# Interface replacements in a nanobody designed against a DUF768 protein

The target was a DUF768 domain-containing protein from Alphaproteobacteria.

Target sequence: MTLDGDALWEALYPAAWKLARSADSIHERIGAAFSAIQGLSGEDFPPEQRLRFNDIVTRMTVAGAVRGADGGLAKGAVDNTLASMPEDEATEIAEEIFELFVAVAEIHFRD

Starting nanobody, numbered sequentially along the chain: EVQVVESGGGLVQPGGSLRLSCAASGFSFAEGDGIIAWYRQAPGNQHERVAIISSSGRAAYPDSVKGRFTISRDNAKNTGYLQMNSLKSEDTAVYYCARLSTNRIDIDGVEYWGQGTQVTVSS

Folding the sequences together gives this model.
């Protein structure tokens, strides 16, 4: 199933805004941007954009979650991944989120 | 019946290689943008994710194995693979194949696990 362009726009615009505006580190910026879109799934996008979204999800979660001895979540996969992410990887992810935003903007404003 | 079956484990010397396979039945790895992941667990440790591959084929690895391990998938055969090169004693563990979905990956919400295959790196 694919969301209409307005719903995708409502998620991706704030994500792009967090990348552009904040003075925080690149890691903190992509974490905030990803948080804005993580409620979506790849099926919400047209096929080409689905690939982009799924790649971002994979790269942002590569380290996996950390659980305590009782099985409770101690650290989510995103936070754990960001903790040791090289700066150039973080920059590449920011570019991919931005390109996803551009693609969604094209869908949203298409006549 | 849902099954995930790992194979290809064994004993190997440091510097050696192994190729693990993960065959699924009763469900599709590809359905619903399914993600294949490999985890490992040594005695006394928690599960550690060592490789992940999206439905589109993008792979990612933690620093501990990056450059040495390669995950792949063959959706037509409903099978995942893990090529392990330059093995170290620290890689000794039971290796598990898993299916995850994108909406639960942040919490390592595994949908299906295999029984595991032992990998032992010893001289």
């Amino acid at each position: 199933m694919t969301l209409d362009g307005d719903a995708l726009w409502e998620a991706l615009y704030p994500a792009a805004w967090k990348l552009a505006r904040s003075a925080d580190s690149i890691h903190e910026r992509i974490g905030a941007a990803f948080s804005a879109i993580q409620g979506l799934s790849g099926e919400d996008f047209p096929p080409e954009q689905r690939l982009r979204f799924n790649d971002i999800v994979t790269r942002m979660t590569v380290a996996g979650a950390v659980r305590g001895a009782d099985g409770g979540l101690a650290k989510g996969a995103v936070d754990n991944t960001l903790a040791s992410m090289p700066e150039d990887e973080a920059t590449e992810i920011a570019e991919e989120i931005f390109e996803l935003f551009v693609a969604v903007a094209e869908i949203h404003f298409r006549d | 019946e849902v099954q995930v079956v790992e194979s290809g484990g064994g004993l190997v010397q440091p510097g050696g290689s192994l190729r693990l396979s993960c065959a699924a039945s009763g469900f599709s790895f590809a359905e619903g943008d399914g993600i294949i992941a490999w985890y490992r667990q040594a005695p006394g440790n928690q599960h550690e994710r060592v490789a992940i591959i999206s439905s589109s084929g993008r792979a990612a690895y933690p620093d501990s194995v990056k450059g040495r391990f390669t995950i792949s998938r063959d959706n037509a055969k409903n099978t995942g693979y893990l090529q392990m090169n330059s093995l170290k004693s620290e890689d000794t563990a039971v290796y598990y194949c898993a299916r995850l979905s994108t909406n639960r990956i942040d919490i390592d919400g595994v949908e299906y696990w295999g029984q595991g295959t032992q990998v032992t790196v010893s001289s």

All structures and changes in binding were computational predictions, and none was measured in the laboratory.

## CDR contacts with the target's helices and loop

The first design combined R58E/D108S. In CDR2, binder R58 had formed a salt bridge with target D55 while lying against the like-charged target R59. In CDR3, binder D108 had rested on target loop residues G64 and A65, hydrogen bonding to the backbone of the latter. The model suggested that the pair lowered affinity, and it could not place the nanobody reliably. Glutamate may have been repelled by target D55, or serine may have been too short for the loop, but the two effects could not be separated.

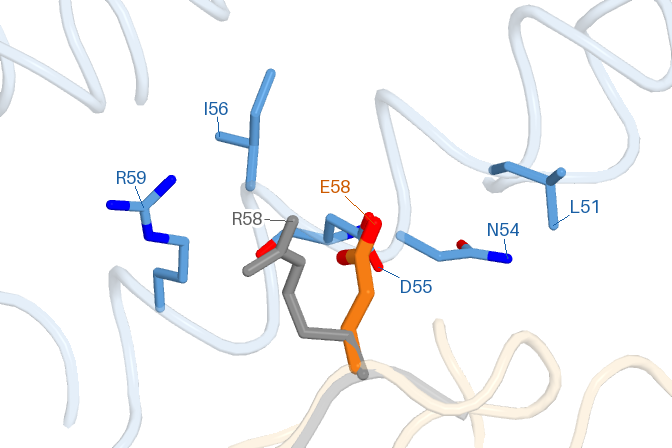
R58E laid onto the parent's pose near target D55 and R59, with the old side chain gray, the new one orange and target residues blue. These views use one predicted model apiece and draw its polar contacts as dashes; the text counts only contacts that most of the models share.

The starting sequence remained the parent for G32R/I107P. Binder G32, in CDR1, had only grazed target E43, whereas I107, in CDR3, had bonded through its backbone to target R67. The predicted verdict was a loss, with no dependable binding pose. Proline lacks an amide hydrogen and restricts the main chain, so it may have disrupted that bond, although the bulky arginine could also have been responsible.

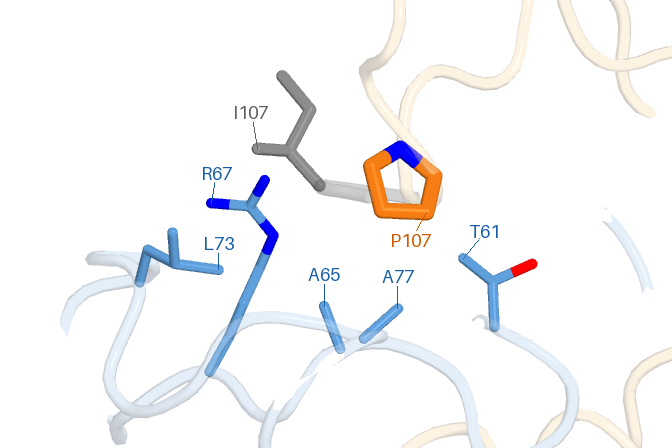
I107P superimposed on the parent's pose, beside target A65, R67 and L73.

I107E alone changed the same CDR3 residue, whose contact had been the backbone bond to target R67. Its computed effect on binding was about neutral, and the parent was retained. Glutamate kept the bond, and binder I52 gained packing on target V62. A contact made by the main chain could plausibly tolerate either an aliphatic or an acidic side chain.

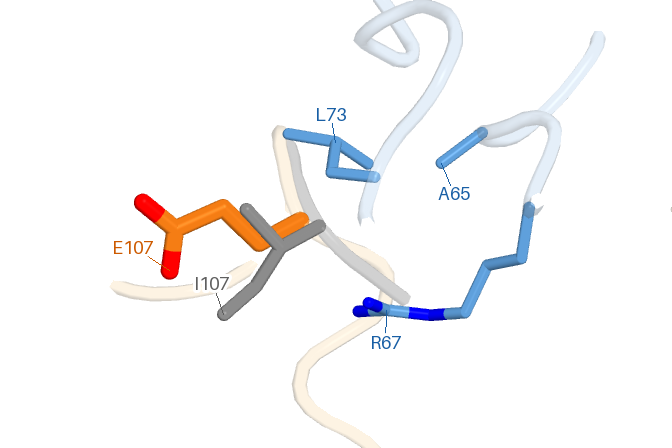
I107E with target A65, R67 and L73.

The next design, N103R/I107E, repeated that replacement and also altered binder N103, a CDR3 residue with no stable target contact. The model suggested higher affinity, and this design became the parent. Binder R103 lay against target S41, hydrogen bonded to the backbone of target G39 and formed a salt bridge with target D44, while binder E107 kept its backbone bond. Among other shifts, binder T102 gained packing on target F53. Since I107E alone had been neutral, the arginine probably helped in this background, perhaps only in combination.

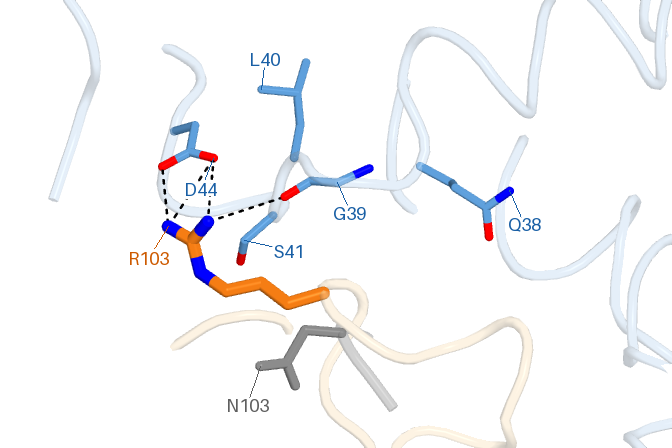
N103R with target G39, S41 and D44.

L100V shortened another CDR3 residue that had no steady contact with the target. The computed verdict was a gain, and the replacement joined N103R/I107E in the parent. Valine made no lasting contact either. Binder D108 recovered packing on target G64 that the previous design had lost, while binder R103 gave up its bond to target G39. These small exchanges did not explain the result.

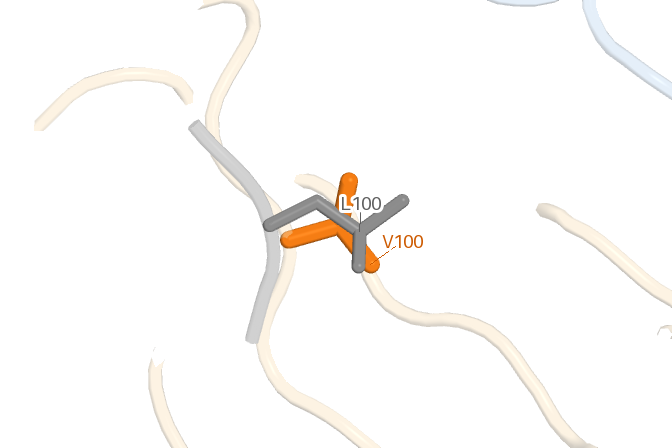
L100V, with no target residue near enough to be drawn.

## Hydrogen bonds and packing in CDR3 and CDR2

R103Y/D106A replaced two charged CDR3 residues. Binder R103 had leaned on target S41, and binder D106 had sat against target G76, pairing main chain to main chain with target A77 and also bonding to the backbone of target A77 and V78. The predicted effect on binding was strongly negative, and no reliable pose emerged. Alanine cannot accept hydrogen bonds as a carboxylate does, which offered a likely reason, though the tyrosine may have contributed.

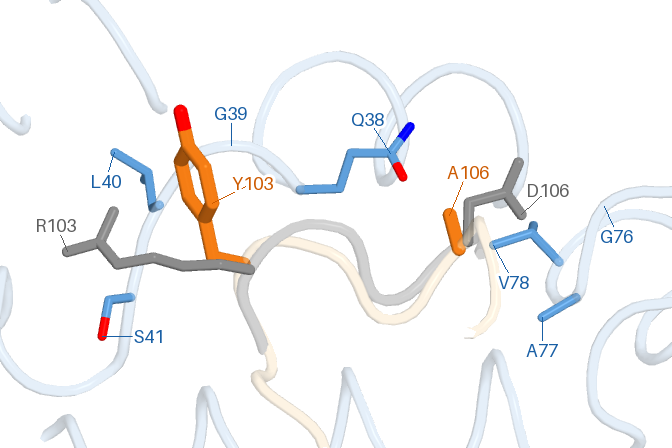
R103Y and D106A with target S41, G76, A77 and V78.

In CDR2, I52T altered a side chain that had rested on target T58 and V62. The model suggested that this single replacement left affinity far below the parent's, and it found no convincing arrangement of the complex. Threonine retains the branching of isoleucine but is smaller and more polar, so it probably covered the methyl groups of this target patch poorly.

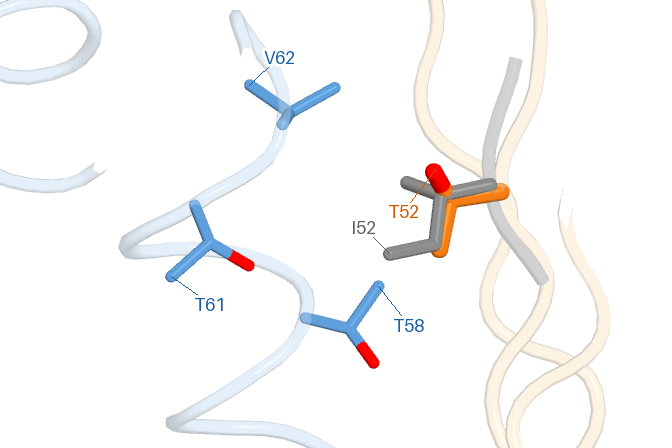
I52T with target T58, T61 and V62.

T102S/D106P again changed the aspartate that had held the backbone of target A77 and V78. It also changed binder T102, which had touched target F53 and V57 and bonded to the backbone of target G42. The predicted verdict was a heavy loss. Serine preserved the packing and bonded to the backbone of target L40 instead, but proline merely brushed the target. The adjacent binder E107 exchanged its backbone bond to target R67 for a salt bridge. The lost bonds made proline the likelier cause, although it was not tested alone.

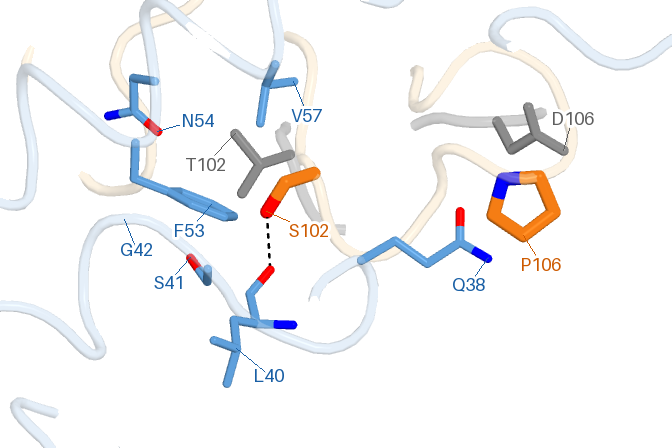
T102S and D106P with target Q38, L40, F53 and V57.

## The polar target surface and the backbone at target A77

D33H/R58K spanned CDR1 and CDR2. Binder D33 had bonded to the backbone of target G42 and, through its own backbone, to target N54, while binder R58 had lain across target D55 and R59. The modelled effect on binding was negative. Histidine kept the bond to target N54 and added packing and a hydrogen bond with target R50. Lysine still touched target D55 but no longer packed against target R59, whose like charge remained close. Binder D33 and T102 had both bonded to target G42, and the loss of those bonds may have outweighed the additions.

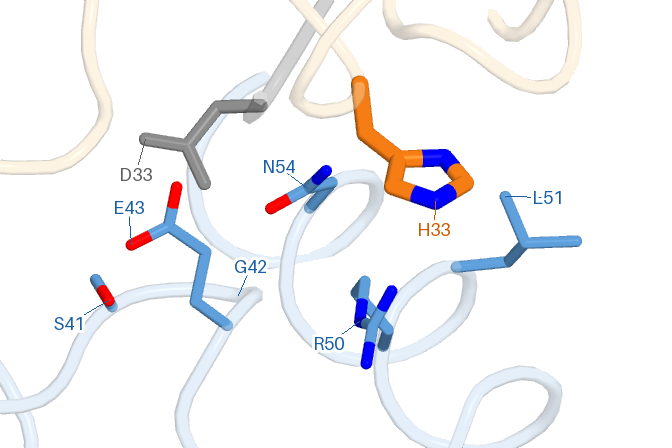
D33H with target G42, E43, R50 and N54.

R103N restored the starting residue where the binder's arginine had touched target S41. The model suggested that affinity stayed about where it was, so the parent kept R103. Asparagine made no persistent contact, and binder framework residue R49 gained packing on target V62. The arginine thus appeared dispensable with V100 and E107 in the binder, a reminder that the value of a replacement can depend on its background.

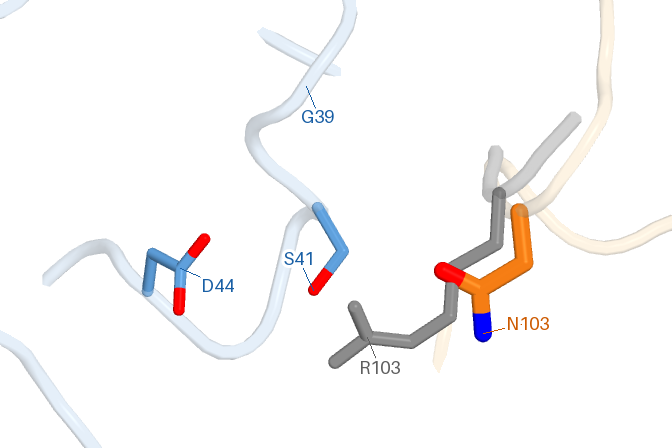
R103N with target G39, S41 and D44.

D106L isolated the binder aspartate that had lain on target G76 and bonded to target A77 and V78. The computed verdict was a large loss. Leucine kept the main-chain pairing with target A77 and packed against target Q38 and V78, but the side-chain hydrogen bonds disappeared, along with a few contacts elsewhere. Hydrophobic packing apparently could not substitute for a carboxylate facing the target backbone, consistent with the designs carrying alanine or proline here.

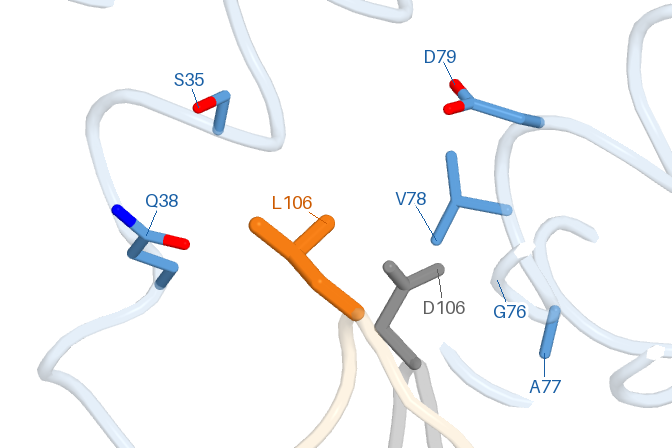
D106L with target Q38, G76, A77 and V78.

## CDR3 and CDR1 around target V57 and A65

T102D/D108S altered the binder threonine that had contacted target G42, F53 and V57, together with the binder aspartate at target G64 and A65. The predicted effect on binding was severely negative, and the complex had no trustworthy pose. A charge pressed against phenylalanine and valine would be costly to strip of water. However, D108S had also appeared in the unfavorable first design, so either replacement could have been responsible.

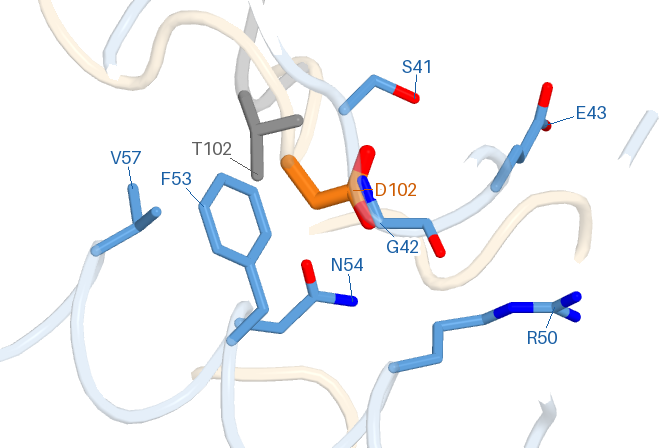
T102D overlaid on the parent's pose, near target G42, F53 and V57.

G32N/D33G moved a glycine one place along CDR1. Binder G32 had scarcely reached target E43, and binder D33 had bonded to target G42 and N54. The model suggested much lower affinity. Asparagine packed against target E43 and hydrogen bonded to it, while the new glycine retained only the backbone bond to target N54. In CDR3, binder T102 lost target G42 and F53, and binder I105 lost target F34, so the altered CDR1 may have unsettled its neighboring loop.

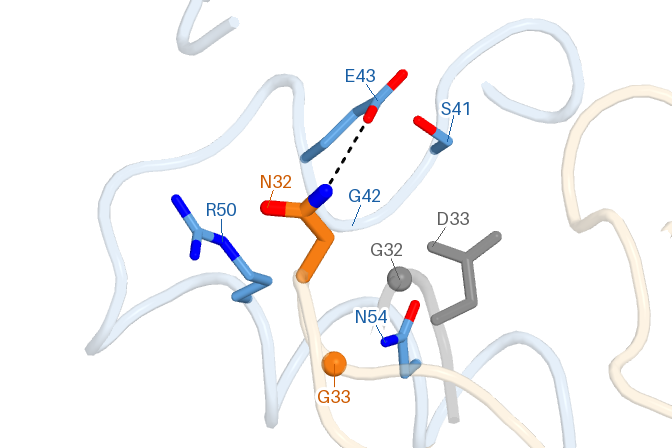
G32N and D33G with target G42, E43 and N54.

R103H/D108W placed aromatic rings where binder R103 had met target S41 and binder D108 had fitted against target G64 and A65. The modelled verdict was a steep loss, without a credible pose. Because position 103 had tolerated asparagine, suspicion fell mainly on tryptophan, which is much larger than aspartate and cannot accept the same hydrogen bonds. A contribution from histidine was not excluded.

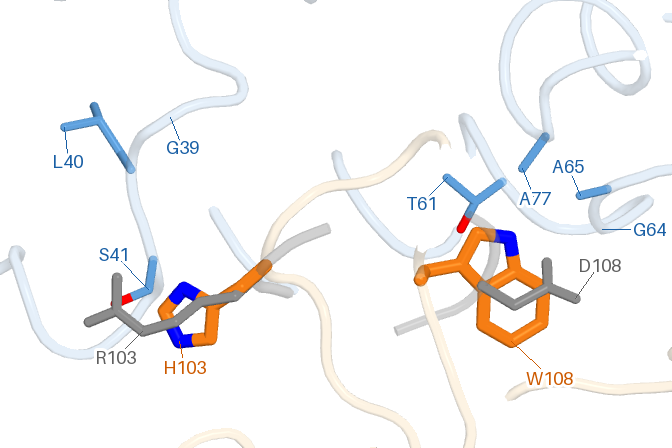
R103H and D108W with target S41, G64 and A65.

I35P changed a CDR1 residue that had made only glancing contact with target V57 and T58. Its computed effect on binding was strongly negative. Proline had no stable target contact, and binder D33, R49 and T102 lost contacts with target N54, G64 and G42, respectively. Such scattered losses suggested a distortion of the binder backbone that supported those residues.

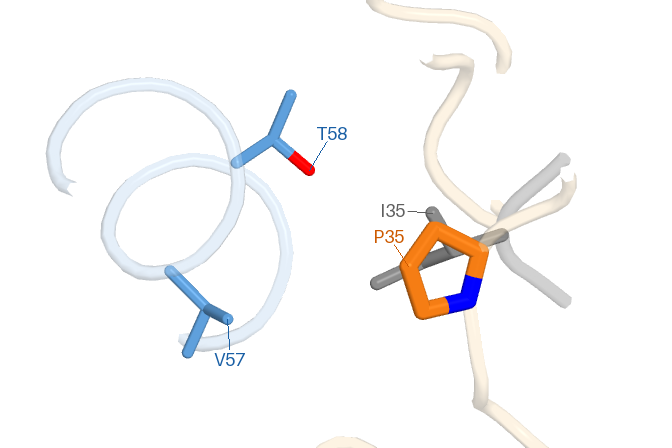
I35P with target V57 and T58.

## CDR2 along target D55 to V62

R58Q/A60N was made on the parent that still carried L100V/N103R/I107E. Binder R58 had packed against target D55 and the like-charged target R59, and binder A60 had touched target V62. The model suggested that the pair raised affinity, and both replacements were kept. Glutamine preserved the arginine's packing without its charge, while asparagine touched target R59 and V62 and hydrogen bonded to target T58. Binder S55 also gained a bond to target N54. Relief of repulsion and the added polar contacts were both plausible reasons, and neither replacement could be credited alone.

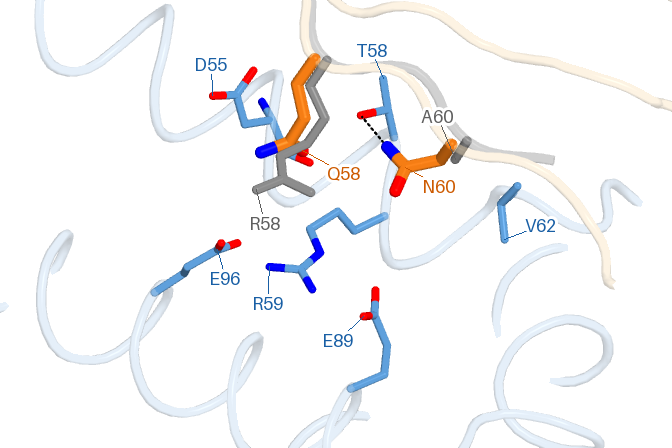
R58Q and A60N with target D55, T58, R59 and V62.

## The interface as a whole

The best design overall carried R58Q/A60N/L100V/N103R/I107E. It ranked far above the start in predicted binding, and its interface was modelled with moderate confidence.

Final sequence: EVQVVESGGGLVQPGGSLRLSCAASGFSFAEGDGIIAWYRQAPGNQHERVAIISSSGQANYPDSVKGRFTISRDNAKNTGYLQMNSLKSEDTAVYYCARVSTRRIDEDGVEYWGQGTQVTVSS

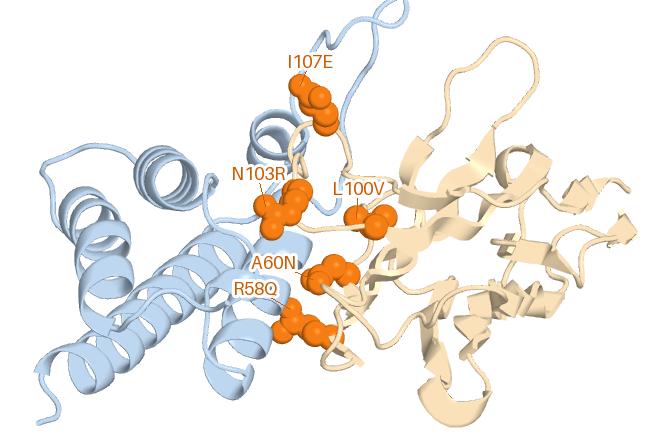
The final complex, with the target pale blue, the binder pale orange and side chains that differ from the start as orange spheres.

The predictions most clearly favored aspartate at binder position 106, facing the backbone of target A77 and V78, and a hydrophobic isoleucine at binder position 52, covering target T58 and V62. Paired replacements gave less direct support for a small uncharged residue at binder position 102, against target F53 and V57, and for aspartates at binder positions 33 and 108. Beside the mixed charges of target D55 and R59, neutral amides at binder positions 58 and 60 were favored together. Within the binder's CDR3, valine was preferred at 100 for unclear reasons, whereas 103 accepted arginine or asparagine and 107 accepted isoleucine or glutamate.

The predictions disfavored binders with proline at 35, 106 or 107, an acid at 58 or 102, or serine or tryptophan at 108, although most of these were seen only in pairs. They also disfavored gaining side-chain packing at the expense of the hydrogen bonds that held CDR3 to the target's backbone.